# A nanobody against a response regulator receiver protein

The target is a response regulator receiver protein from Methanofollis.

Target sequence: MGHNVLVVDDDRVTLEMMDLILHRIGYEPLIPQSIPEALEIARKRRPDLILLDVQMAPVDGWGFLDALLEGRAGADIPVMLFTARHLLPEEYARYGRRVVGVLEKPISPLELKEALDGYFSEGSG

Starting nanobody, numbered sequentially: QVQLVESGGGLVQAGGSLRLSCAASGSIKFTGMMGWYRQAPGKQRELVAAISKEGSIGYADSVKGRFTLSRDNAKNTVYLQMNSLKPEDTAVYYCNVLGYRMYWGQGTQVTVSS

This is the structural model for those sequences.
């Protein structure tokens, strides 16, 4: 049974793709129906990792991260950014120590597997 | 895993210059943001400067106009040119890389004497 990975993205096509890819590469995706549901899942299910898109509307990924940090139950869940938009240095200064990593879209299933396997193997302990 | 090799620290008189470098190696496929933090005795580690893979750069206000960050993507190396150094710049400087994990160098001491 693989790690639970919550995917937070407002693009349904991306969510459907990630559902299939994450299963195929050995992970257990959690796919919310909405951003409020994503917060609820994070707090109640406590996934092993959140893959968070920055470029979302009406609340962007930074707004999601701020909301997660306000809740005690979600504040320690690892967040990896998964986004097509490159981080600005100002965003890195403000949020960089709160995220565990960044993956850029698009990503192949092999690349995603390499990154997640690397993350979890380095963090297991 | 990503390994970071820092160099260029040392002792310098106020008004002087130093150039720090940091080379990243290993699993560098996912390295995007690179930069420098510093930590003075009794203070929290603070961002000095960061550069994206595309070349967008940010500086802490306290170093703007004096420090210049550059990046050689072919070598996966960043350089911090530090000019007009002040005693307040005395700190351990840490190279930092954000990839699928956040990686830190071991740190290099910069000491600015008056």
């Amino acid at each position: 049974m693989g790690h639970n990975v919550l995917v937070v993205d407002d693009d349904r096509v991306t969510l459907e793709m990630m559902d299939l890819i994450l299963h195929r590469i050995g992970y257990e995706p959690l796919i919310p129906q909405s951003i409020p549901e994503a917060l609820e899942i994070a707090r109640k299910r406590r996934p092993d990792l959140i893959l968070l898109d920055v470029q979302m509307a009406p609340v962007d990924g930074w707004g999601f991260l701020d909301a997660l940090l306000e809740g005690r139950a979600g504040a320690d869940i690892p967040v990896m950014l998964f986004t097509a938009r490159h981080l600005l240095p100002e965003e890195y200064a403000r949020y960089g120590r709160r995220v565990v990593g960044v993956l850029e879209k698009p990503i192949s299933p092999l690349e995603l597997k390499e990154a997640l396997d690397g993350y979890f193997s380095e963090g297991s302990g | 895993q990503v390994q970071l090799v820092e160099s260029g620290g040392g002792l310098v008189q106020a008004g002087g210059s130093l150039r720090l470098s940091c080379a990243a190696s290993g699993s560098i496929k996912f390295t995007g943001m690179m930069g420098w933090y510093r930590q003075a005795p009794g203070k929290q580690r603070e961002l000095v400067a960061a550069i994206s893979k595309e070349g967008s750069i940010g500086y802490a206000d306290s170093v703007k106009g004096r420090f210049t960050l550059s990046r050689d993507n072919a070598k996966n190396t960043v350089y911090l040119q530090m000019n007009s150094l002040k005693p307040e710049d005395t700190a351990v400087y840490y190279c930092n890389v954000l990839g699928y994990r956040m990686y830190w160098g071991q740190g290099t001491q910069v000491t600015v004497s008056s």

All structures and binding effects here are inferred by computation, not observed in experiments.

## The loops facing target E122, H86 and V100

Does Y103I compromise recognition of the target? Binder Y103, in CDR3, hydrogen-bonds to target E122.

Yes, predicted recognition suffers, and the model cannot place the binder reliably. Isoleucine cannot form that bond, though losing the aromatic ring may also matter.

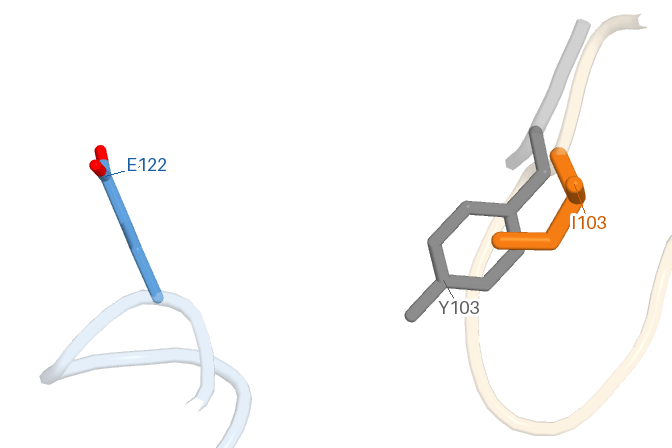
Y103I near target E122, with the old side chain gray, the new one orange and target residues blue. Here and below, any dashes link polar atoms that lie close in one sampled model; a bond that most other predictions lack is treated as absent in the text.

What does E54Q do to affinity? In CDR2, E54 hydrogen-bonds to target H86 but lies near the like-charged target E104.

Nothing meaningful; predicted affinity holds steady. Glutamine keeps the H86 bond and adds one to E104, so the repulsion was probably minor. The parent sequence stays.

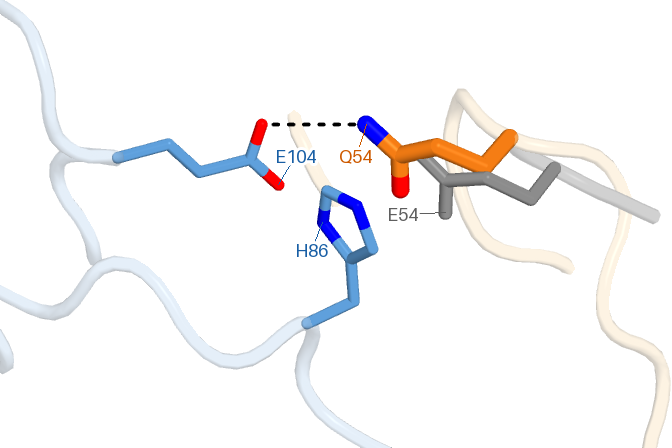
E54Q with target H86 and E104.

I need a binder at least as good as the parent sequence. Does M102N clear that bar? This CDR3 methionine rests on target G96 and pairs backbones with target V100.

Yes, and it is predicted to surpass it. Asparagine keeps the pairing and hydrogen-bonds to the backbone of target G96 and V99, which likely suits this spot better than a nonpolar chain. CDR1 contacts also shift. M102N is carried forward.

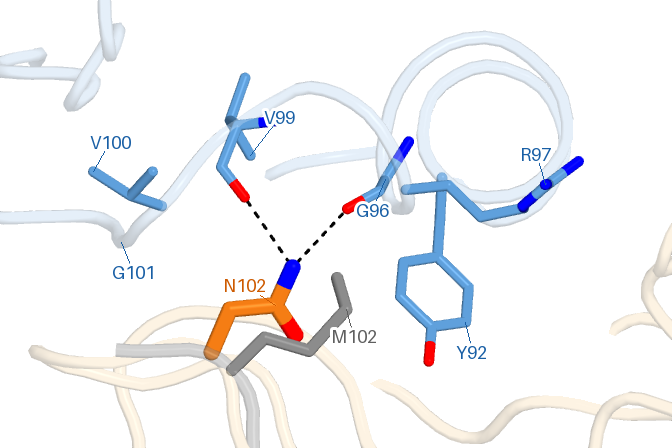
M102N with target G96, V99 and V100.

Does G32K+G58K+R101G disrupt association? G32 in CDR1 has no steady contact, G58 in CDR2 grazes target P89, and R101 in CDR3 bonds to target E122 and the G118 backbone.

No, predicted association is essentially unaffected. K32 forms a salt bridge with target E104 and K58 lies across target P89, E90 and A93, while the arginine's bonds vanish. Gains and losses may cancel, and none of the swaps is kept.

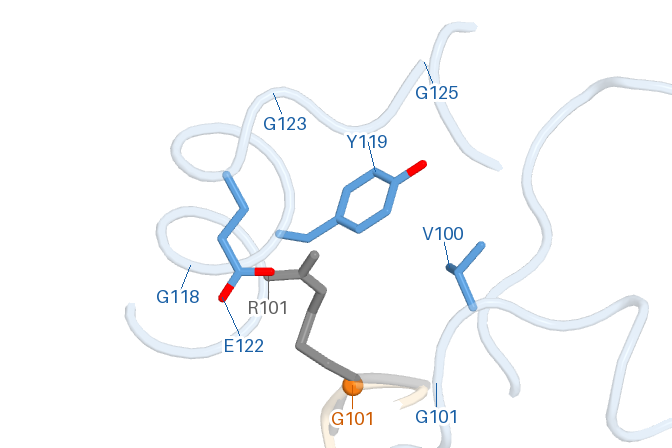
R101G with target V100, G118 and E122.

## Around target P89 and Y92

Does M33I+S52N+G58K compromise recognition? M33 in CDR1 contacts target L88, P89 and Y92, while S52 and G58 in CDR2 only brush L87 and P89, respectively.

No, predicted recognition improves. I33 sits against target L87 and Y92, N52 hydrogen-bonds to the L87 backbone, and K58 spans P89, E90 and A93. Fuller coverage of this patch probably helps, though no single swap can take the credit. This design becomes the parent sequence.

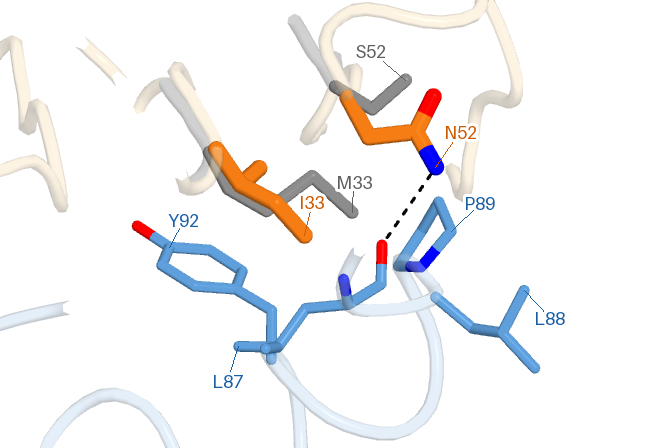
M33I and S52N with target L87, P89 and Y92.

What does N96D do to affinity? Binder N96, in CDR3, hydrogen-bonds to target Y92.

It lowers predicted affinity sharply, although the bond survives. The likely cost is placing a negative charge in a sheltered, largely nonpolar spot.

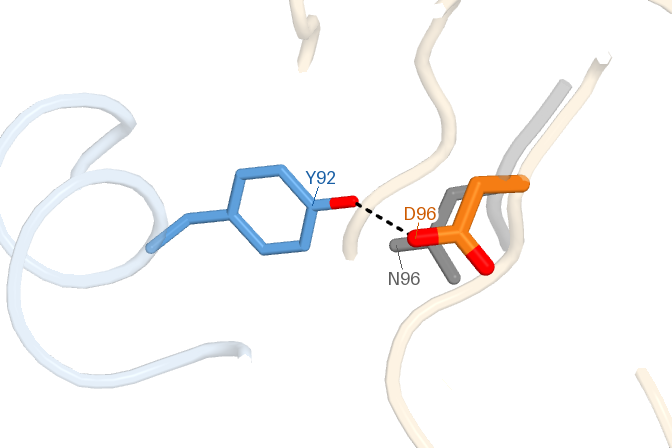
N96D with target Y92.

Is I33L+S56A+G99F at least as good as the parent sequence? I33 contacts target L87 and Y92, S56 in CDR2 touches target P89, and G99 in CDR3 pairs backbones with target V102.

No, it is predicted to fall far short. These contacts all persist, so they do not explain the loss. One possibility is that phenylalanine strains a loop shape that glycine adopts easily.

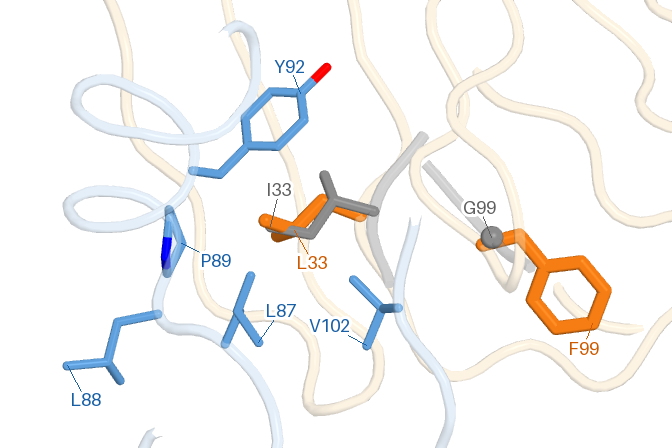
I33L and G99F with target L87, Y92 and V102.

Does T31I+I33K+S56L disrupt association? T31 in CDR1 skims target E104, I33 lies against target L87 and Y92, and S56 meets target P89.

Yes, predicted association is severely disrupted, and no dependable binding geometry emerges. A charged lysine on the nonpolar patch is a plausible cause, but is not tested alone.

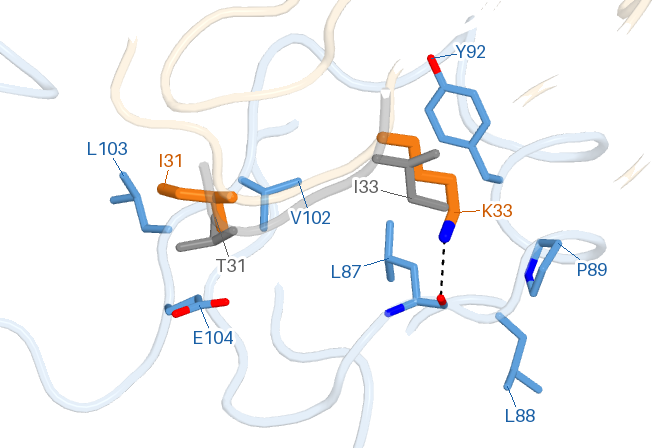
I33K and T31I with target L87, Y92 and E104.

Does I33L+N52I+S56E compromise recognition? I33 and S56 have those same contacts, and N52 bonds to the backbone of target L87.

Yes, heavily in the prediction, which leaves the binder's placement uncertain. Isoleucine cannot replace the asparagine's bond, and glutamate adds negative charge near an acidic target. Either could contribute, as could the leucine.

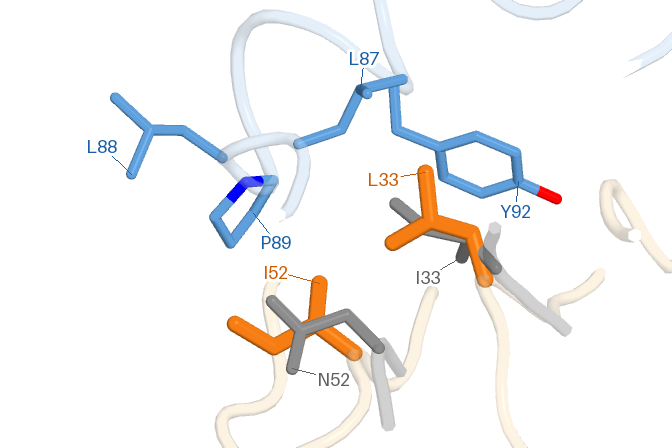
I33L and N52I with target L87, P89 and Y92.

## Along the target's V102 strand

What does S56F+I57L+G99L do to affinity? In CDR2, S56 touches target P89 and I57 just reaches it, while G99 pairs with target V102.

It lowers predicted affinity. These contacts remain, though binder R101 loses touch with target G118. Both designs that replace G99 fare worse, hinting that glycine matters, but each carries other swaps.

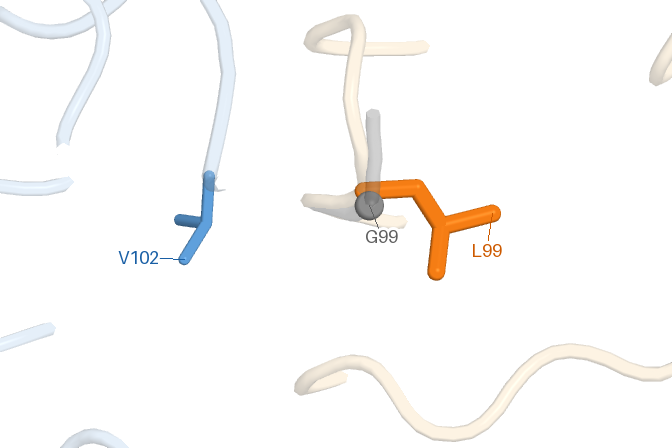
G99L with target V102.

Does R101F meet the standard of the parent sequence? R101 forms a salt bridge with target E122 and bonds to the G118 backbone.

Yes, it is predicted to match it. Phenylalanine rests on target G118 and Y119 instead, suggesting that the salt bridge is dispensable. The parent sequence is retained.

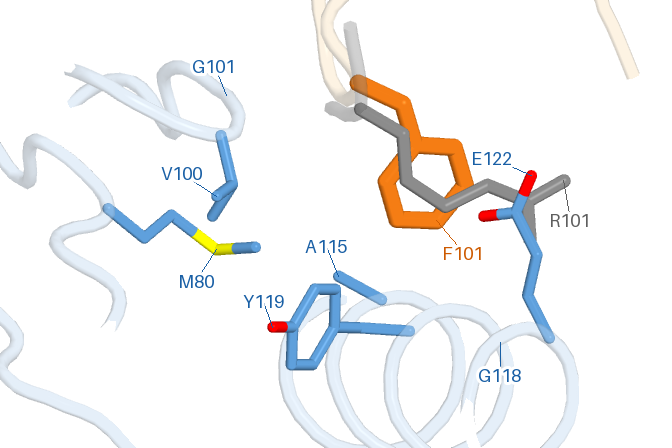
R101F with target G118, Y119 and E122.

Does L98P+Y100F+R101F disrupt association? In CDR3, L98 nestles among target Y92, V99, G101 and V102, Y100 contacts target L103 and A115, and R101 reaches target G118 and E122.

Yes, predicted association drops steeply, with no trustworthy arrangement of the complex. Since R101F alone is tolerated, suspicion falls on the other swaps, especially proline, which could distort the backbone beside the strand pairing.

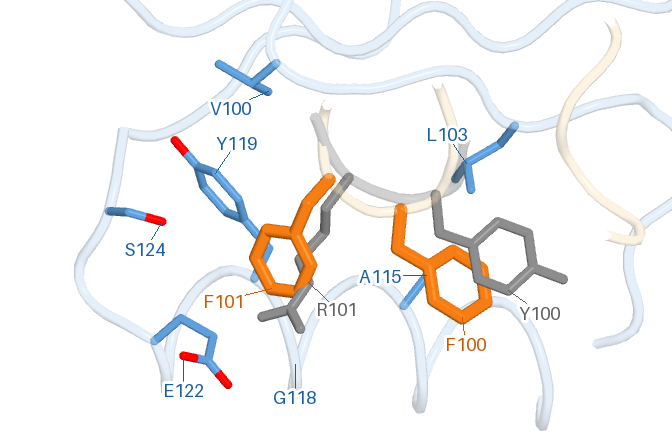
Y100F and R101F with target L103, A115 and E122.

Does Y100R compromise recognition? Y100 lies against target L103 and A115.

No, predicted recognition improves. Arginine keeps only the L103 contact, so the contacts do not account for the gain. Its positive charge may suit nearby target E111. Y100R joins the parent sequence.

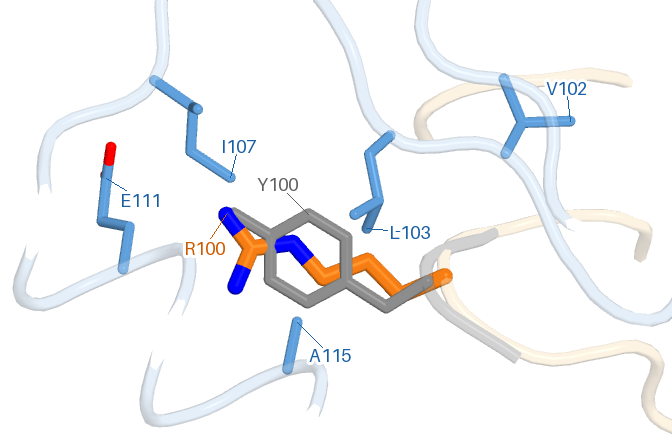
Y100R with target L103, E111 and A115.

## Across the three binder loops

What does G32K alone do to affinity? G32 makes no lasting contact with the target.

It lowers predicted affinity. Lysine gains a salt bridge with target E104, but binder K58 loses target E90 and A93. The added bulk may shift the binder, a cost that other swaps could have masked in the earlier combination.

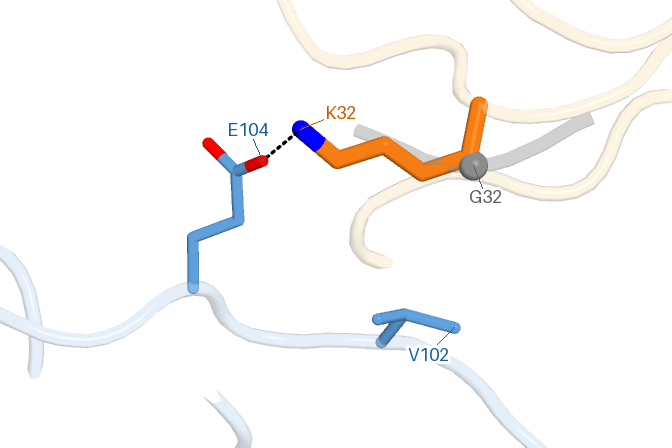
G32K with target V102 and E104.

Would N96Q+L98A+N102T serve at least as well as the parent sequence? N96 bonds to target Y92, L98 fills the space beside it, and N102 bonds to the target backbone at G96, V99 and V100.

No, it is predicted to fall well short, and the model finds no convincing fit. Shrinking the leucine probably leaves a gap, while both replacements for asparagine change the reach of polar groups. Their effects cannot be separated.

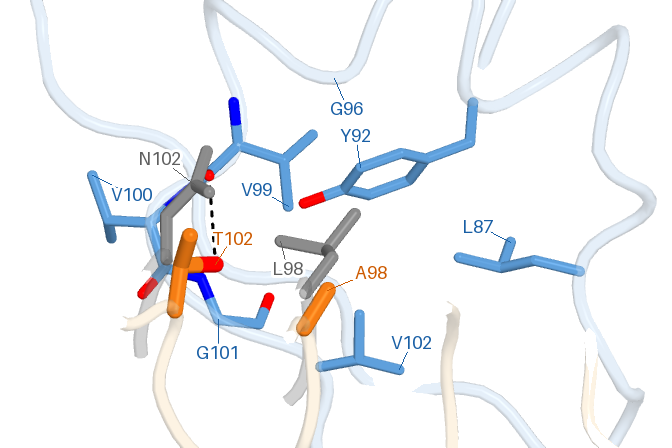
N102T and L98A with target Y92, G96 and V100.

Does G55D disrupt association? G55, in CDR2, has no consistent target contact.

No, predicted association is about the same. Aspartate makes no steady contact either, which probably explains the tolerance. The swap is not kept.

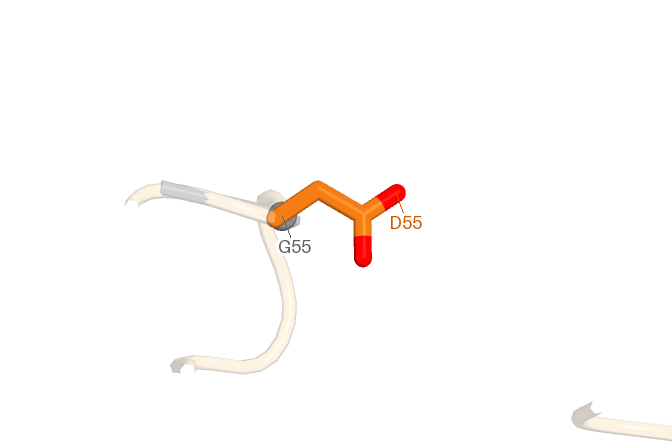
G55D, with no target residue close enough to be drawn.

Does E54D+S56K+R101G compromise recognition? E54 bonds to target H86, S56 touches target P89, and R101 contacts target Y119 and E122.

No, predicted recognition improves, and the swaps are kept. D54 holds H86 and K56 holds P89, while the glycine has almost no contact. Nothing here clearly explains the gain, though lysine may complement the acidic target.

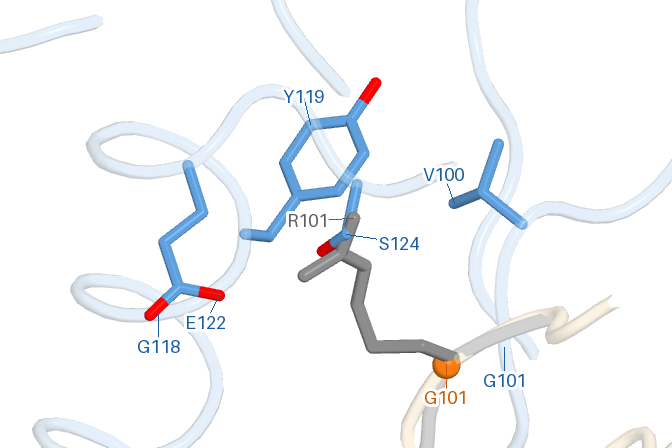
R101G with target V100, Y119 and E122.

## What this target wants

The best design carries M33I+S52N+E54D+S56K+G58K+Y100R+R101G+M102N and is predicted to bind far better than the start.

Final sequence: QVQLVESGGGLVQAGGSLRLSCAASGSIKFTGIMGWYRQAPGKQRELVAAINKDGKIKYADSVKGRFTLSRDNAKNTVYLQMNSLKPEDTAVYYCNVLGRGNYWGQGTQVTVSS

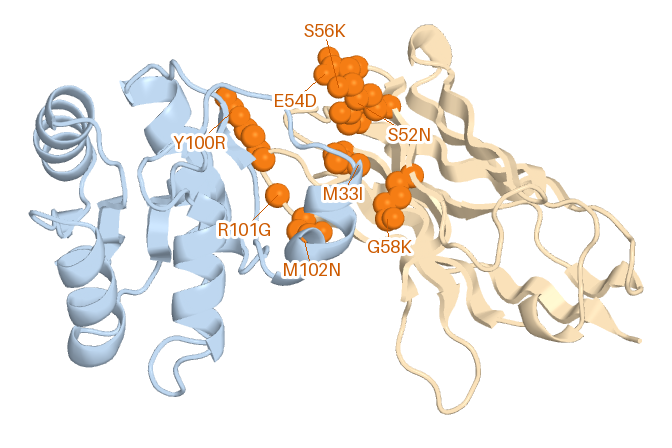
The final complex, with the target pale blue, the binder pale orange and side chains that differ from the start as orange spheres.

The predictions favor a close, largely nonpolar fit around target Y92, supplied by binder I33, L98 and framework Y37 and L47, with a neutral hydrogen-bonding amide at 96. They also favor pairing with the target backbone, through binder G99 at V102 and N102 at V100. Asparagine side chains at binder 102 and 52 bond to further backbone groups.

Around this core, the favored design puts long, positive side chains at binder 56, 58 and 100. Its R100 forms a salt bridge with target E111, and its K53 with target E104. Of these positive residues, only R100 is tested alone. Position 54 accepts several polar partners for target H86, and 55 and 101 appear permissive.

The predictions argue against aspartate at binder 96, lysine at 32 and isoleucine at 103. Evidence from combined swaps also suggests caution in replacing I33, N52, L98 or G99. An extra salt bridge is not enough to improve predicted binding, and may cost contacts elsewhere.